The target is a bacterial carrier domain-containing protein.

Target sequence: MMTDQAETKLQDIVRAALDLPRDADVTTARQTGLEAWDSLAHVSLMLAIESEFALSIDIADQIHLTSYPAIRHYLEEQGV

Starting minibinder: SRRIIITRLDQLLPAIQPRIDALIDILNGGAGDVDGDGVNDDDVRAVIREEIEDLEPFYADAKSVLKALQQ

Here is the predicted structure of the unmutated complex.
């Protein structure tokens, strides 16, 4: 179950990794169709999530964590 | 830093190709049975092709970024 504070932190991480404005709505962001979400951004995003939430994300999961809803769901499963 | 990013890309790249290969094998092997349930489903095949189409450009971009970072 993800708190409002944790979700705000996740949204800030996503905005930073994708070089988006502070007020961008990232809750529906998907890798497909978003040019800013290239492979460098994706790696930066995975590293930032691991660091901020003190997680180790399996490589197989990192390949599939390609939308904001997928990432939020994953973090909820991890107990974030 | 650049080294951490290079290391993670090196971990990701080898995992992407087996995923693509597995998806292609499903398409090639299943004239009538995509998931072993005996149902030929064009919608399921379309979803598989879309995943391949998403993964291939990501893979190509990742190789390009890795090459650029190692210069």
């Amino acid at each position: 179950m993800m708190t409002d504070q944790a979700e705000t932190k996740l949204q800030d991480i996503v905005r930073a990794a994708l070089d988006l404005p502070r007020d961008a709505d990232v809750t529906t962001a998907r890798q497909t169709g978003l040019e800013a979400w290239d492979s460098l951004a994706h790696v930066s995003l995975m590293l930032a999530i691991e660091s901020e939430f003190a997680l180790s994300i399996d490589i197989a999961d990192q390949i599939h964590l390609t939308s904001y809803p997928a990432i939020r769901h994953y973090l909820e499963e991890q107990g974030v | 830093s650049r080294r951490i990013i290079i290391t993670r890309l090196d971990q990701l790249l080898p995992a992407i190709q087996p995923r693509i290969d597995a998806l292609i094998d499903i398409l090639n092997g299943g004239a009538g049975d995509v998931d072993g349930d005996g149902v030929n489903d064009d919608d399921v095949r379309a979803v598989i092709r879309e995943e391949i189409e998403d993964l291939e450009p990501f893979y190509a971009d990742a190789k390009s970024v890795l090459k650029a970072l190692q210069q």

All structures and binding outcomes here are computed predictions, not assay measurements.

## Candidate 1: F58Q

F58, on the binder's second helix, packs against the target's Q31, S39 and H42. Swapping it for glutamine leaves predicted affinity about level, so the starting design stays. Q58 gives up S39 and H42 but still lies against Q31 and now hydrogen-bonds to it, while the binder's D54 stops packing on target T32. The new bond may offset the lost packing.

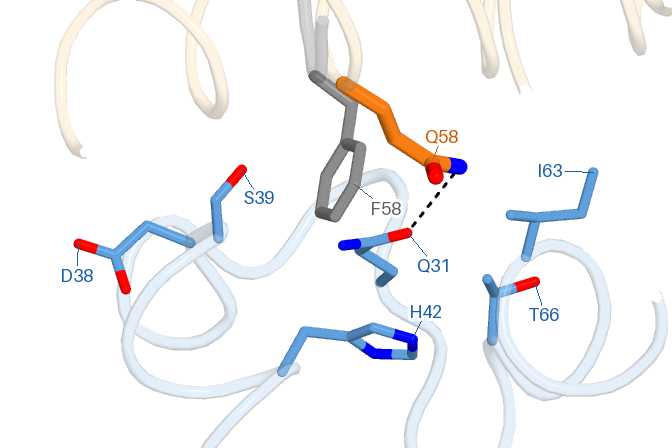
F58Q near target Q31, S39 and H42, with the old side chain gray, the new one orange and target residues blue. Throughout, dashed lines are the polar contacts of just the one model drawn; some don't hold up in repeat predictions, and the text doesn't count them.

## Candidate 2: R8M/I16V

Both swaps fall on the binder's first helix. R8 lies across the target's V43, L47 and Q62, forms a salt bridge with E50 and hydrogen-bonds to Q62; I16 rests on target I63. Computed binding goes down sharply, and no reliable pose emerges. Methionine cannot replace arginine's polar bonds, a likely cost, though the shorter valine may contribute.

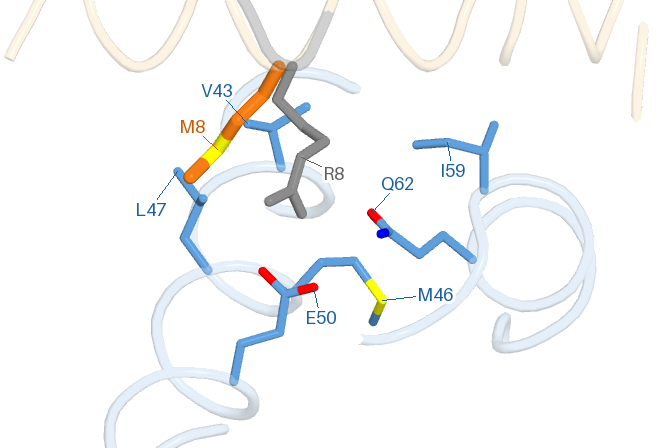
R8M, overlaid on the earlier pose, with target V43, L47, E50 and Q62.

## Candidate 3: R8Q/L55F

The same arginine becomes glutamine, and the binder's L55, which only grazes target I63, becomes phenylalanine. The pair comes out far behind in the prediction, without a dependable binding geometry. Glutamine can hydrogen-bond but is shorter and uncharged, so it cannot make the salt bridge. The added bulk at 55 could also be responsible.

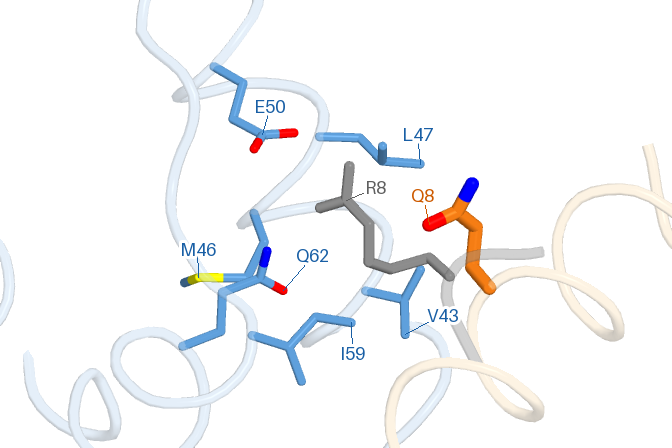
R8Q with target V43, L47, E50 and Q62.

## Candidate 4: R8T

Here only R8 changes, the residue paired with target E50 and Q62. Predicted affinity decreases steeply, and the binder's placement becomes uncertain. Losing the arginine is therefore enough by itself. All three replacements suggest that this site needs both a long stem to cover V43 and L47 and a positive tip for E50.

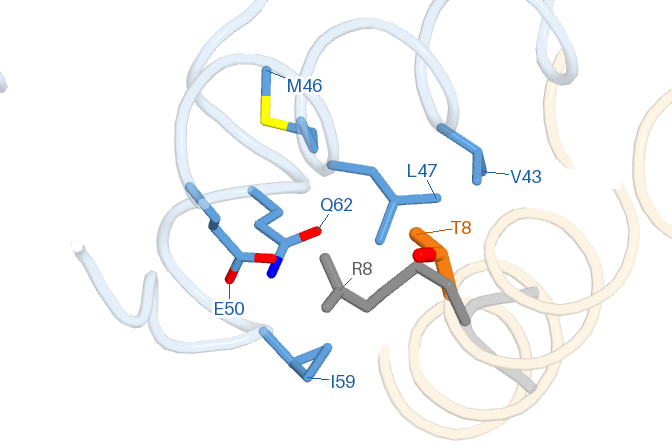
R8T, overlaid on the earlier pose, with target V43, L47, E50 and Q62.

## Candidate 5: D54F

The binder's D54 touches and hydrogen-bonds to T32, in a target loop. Phenylalanine is predicted to be harmless but no real help, and is not kept. The ring packs on target Q31 and T66 instead, apparently an even trade of a polar contact for surface coverage.

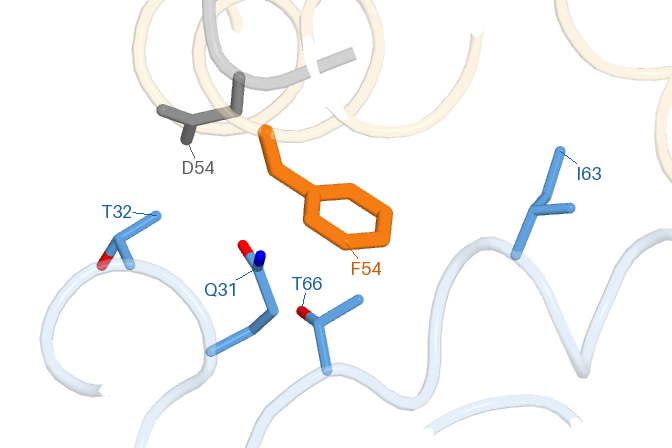
D54F with target Q31, T32 and T66.

## Candidate 6: N40R

N40, on the binder's second helix, has no lasting contact with the target. With arginine there, computed binding hardly moves, and the starting design stands. The longer side chain finds no partner either, which probably explains the indifference.

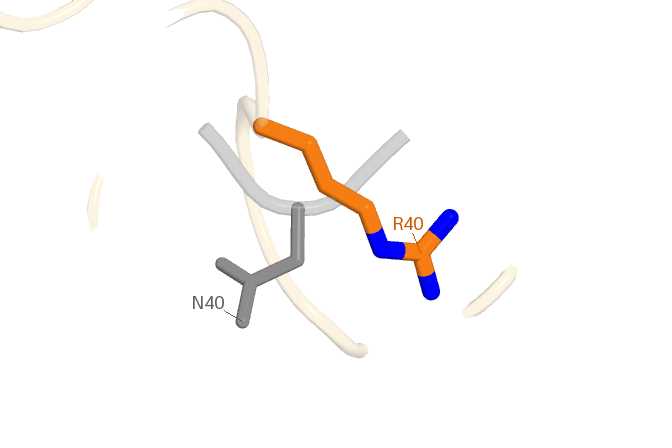
N40R, with no target residue close enough to draw.

## Candidate 7: F58M/A62G

These swaps replace the binder's ring against target Q31, S39 and H42, and an alanine that brushes S39. The candidate comes out roughly even in the prediction and is set aside. M58 retains packing on H42, both new residues make backbone hydrogen bonds with S39, and the binder's L12 gains contact with target Q62. These gains may balance the missing ring. As with glutamine, position 58 does not seem to require an aromatic.

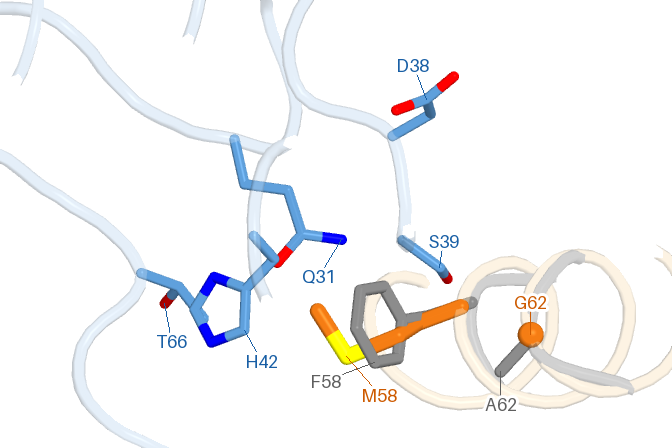
F58M/A62G with target Q31, S39 and H42.

## Candidate 8: E51L

E51, on the binder's second helix, makes only glancing contact with target H64. Leucine is predicted to be very harmful, and the complex has no well-defined pose. So light a contact does not explain so large a loss. Perhaps the carboxylate matters near the histidine, or helps hold the binder's own helices in place.

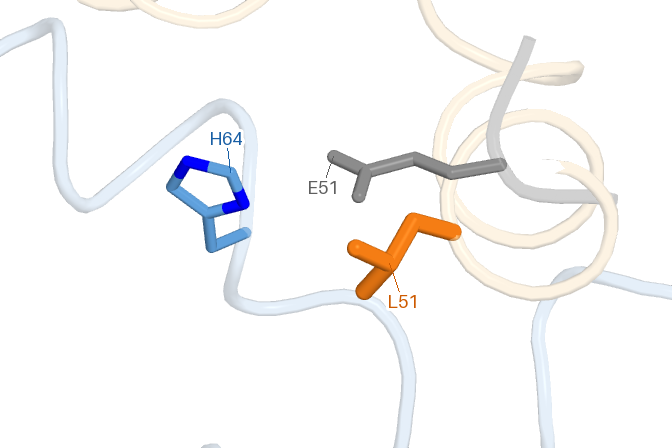
E51L, overlaid on the earlier pose, with target H64.

## Candidate 9: I5L/P18A

On the binder's first helix, I5 packs against the target's hydrophobic L40 and V43, while P18 has no stable target contact. Predicted affinity increases greatly, and this becomes the best design so far, with both swaps carried forward.

L5 touches the same two residues, A18 remains off the interface, and the binder's D54 loses its hydrogen bond to target T32, so the contacts do not account for the gain. Leucine may fit the patch better, and replacing proline may steady the helix by restoring a backbone NH. Because the swaps arrive together, neither can be given the credit.

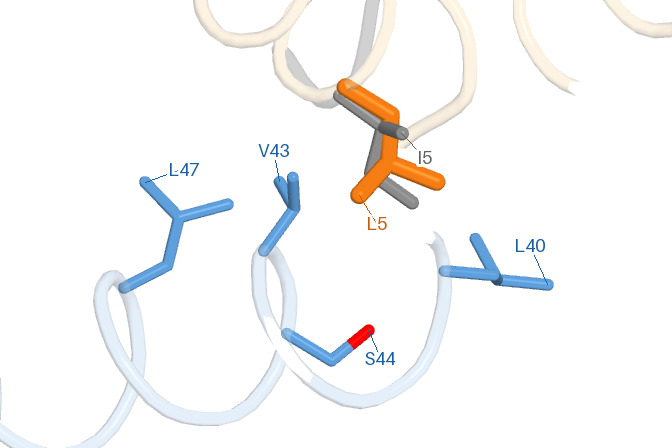
I5L with target L40, V43 and L47.

## Candidate 10: D42P

The binder's D42 sits in the second helix, clear of the target. Proline makes little difference to computed binding and is not adopted. It too makes no contact. Proline often disrupts helices, but may be tolerated here because the position is near the helix's start.

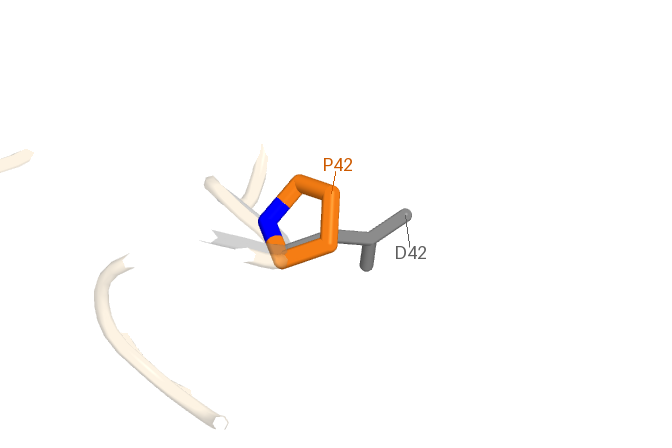
D42P, with no target residue close enough to draw.

## Candidate 11: L9R

The binder's L9 packs on target V43, one helical turn from L5. Arginine puts the candidate far behind the best design so far in the prediction, with no trustworthy pose. The likely problem is a charge forced into a hydrophobic patch. Unlike its neighbor R8, this arginine has no obvious acidic partner.

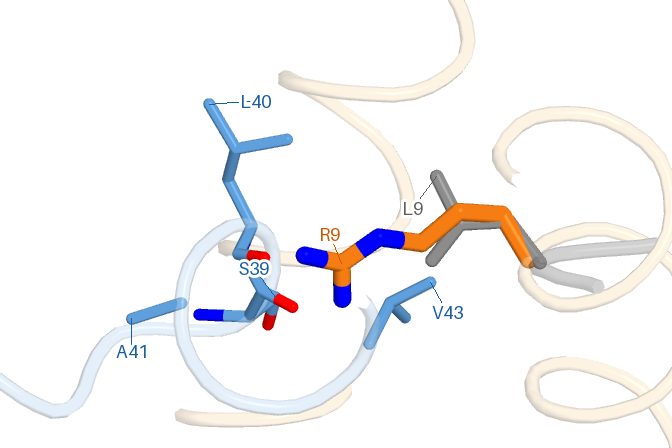
L9R, overlaid on the earlier pose, with target L40 and V43.

## Candidate 12: D61K

The binder's D61 lies against target S39 and hydrogen-bonds to it, including to its backbone, while sitting near the like-charged D38. With lysine, computed binding goes down by a wide margin. K61 does form a salt bridge with D38 and packs on both residues, but the hydrogen bonds are gone. S39 begins a target helix, where exposed backbone NH groups suit a carboxylate and cannot bond to lysine's amine. Those bonds appear to be worth more than fixing the charge mismatch.

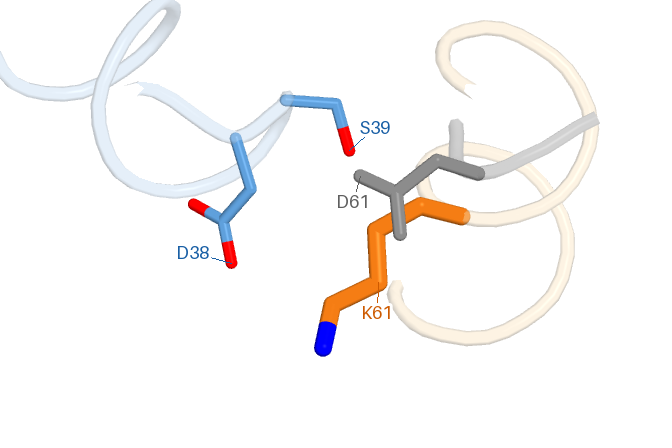
D61K with target D38 and S39.

## Candidate 13: V65T

V65, late in the binder's second helix, packs on target L40. Threonine is predicted to be clearly helpful, and joins L5 and A18 in the best design so far. T65 keeps the L40 contact and adds a hydrogen bond to target S39, although the binder's D61 stops packing on that serine and A62 loses a backbone bond to it. Threonine has nearly valine's shape, so it probably suits this boundary by offering a methyl to the leucine and a hydroxyl to the serine.

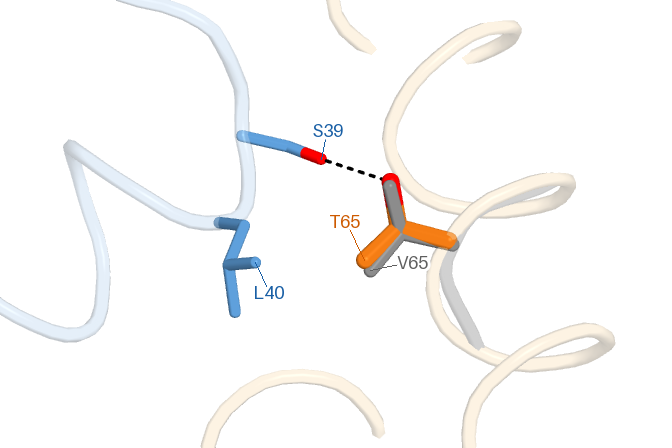
V65T with target S39 and L40.

## Candidate 14: R19Q/D25A

In the best design so far, R19 packs on target I63 and H64 and hydrogen-bonds to H64; the binder's D25 has no persistent contact. Predicted affinity is essentially unchanged, and neither swap is retained. Q19 only skims H64, and A25 stays off the target. R19's contacts thus look dispensable, unless the helix-friendly alanine hides a loss.

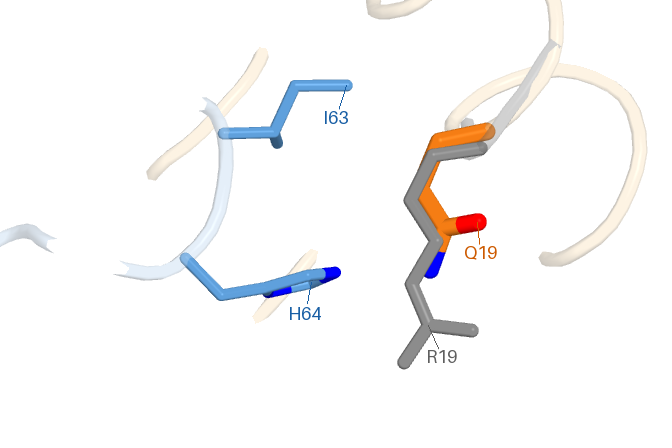
R19Q with target I63 and H64.

## Candidate 15: V47R

V47, on the binder's second helix, does not engage the target. The swap to arginine is predicted to be neutral and is dropped. R47 makes no steady contact either, so its charge presumably has little bearing on the interface.

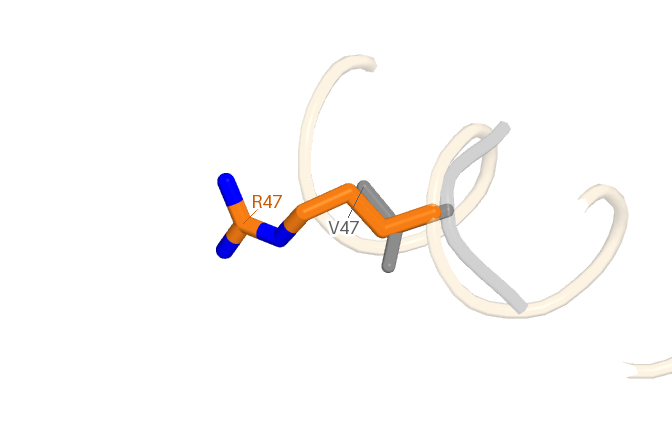
V47R, with no target residue close enough to draw.

## Candidate 16: D33E/D35A

Both aspartates lie in the loop between the binder's helices, out of contact with the target. Computed binding holds steady, and the best design so far stays. Neither replacement reaches the target, and the loop seems to tolerate one less negative charge.

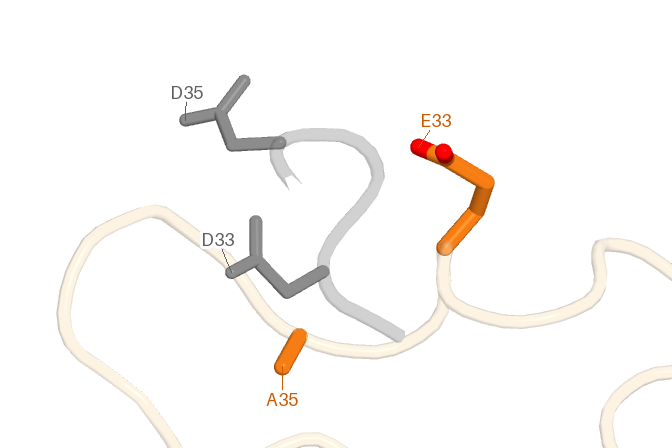
D33E/D35A, with no target residue close enough to draw.

## Candidate 17: D33E/A62S

The same loop swap is paired with a serine at binder position 62, where alanine lightly touches target S39. The prediction comes out about even, so neither is kept. E33 remains off the interface, and S62 still only brushes S39. Unlike T65's, its hydroxyl makes no hydrogen bond to the target, which may be why it adds nothing.

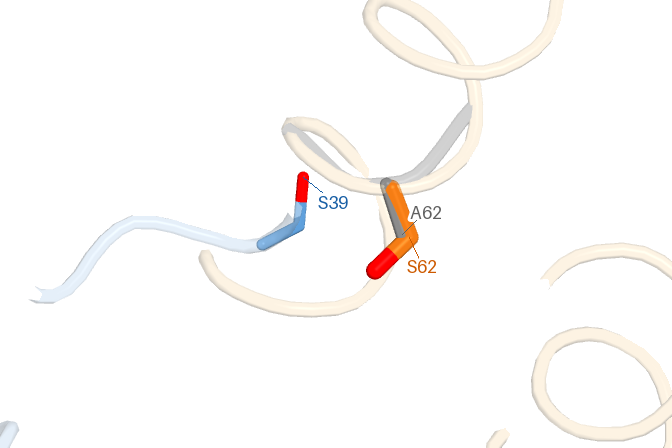
A62S with target S39.

## What this target wants

The best design overall is candidate 13, carrying I5L/P18A/V65T. It comes out far ahead of the start in predicted binding, with a confidently modelled interface.

Final minibinder: SRRILITRLDQLLPAIQARIDALIDILNGGAGDVDGDGVNDDDVRAVIREEIEDLEPFYADAKSTLKALQQ

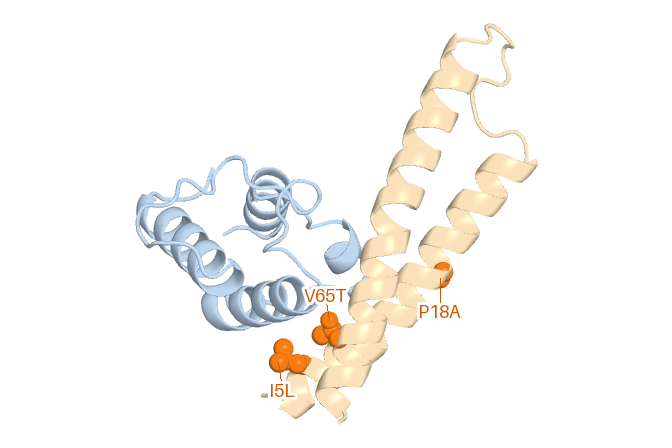
The final complex, with the target pale blue, the binder pale orange and side chains that differ from the start as orange spheres.

The predictions favor hydrophobic side chains along the binder's first helix: I4, L5 and L9 over the target's L40, V43 and L47, and L12 and I16 over its I59 and I63. Among them belongs R8, whose stem packs on the target while its tip reaches E50 and Q62. Leucine at 5 is favored together with alanine at 18.

On the second helix, the predictions favor well-placed polar groups: D61 bonding to target S39, T65 spanning S39 and L40, and E51, which hydrogen-bonds to target H64 in the final model. Binder positions 19, 54, 58 and 62 are more forgiving, and the swaps tried in the loop and at 40, 42 and 47 change little.

They argue against replacing R8, putting a charge at 9, making 51 hydrophobic, or trading D61's hydrogen bonds for a salt bridge with target D38.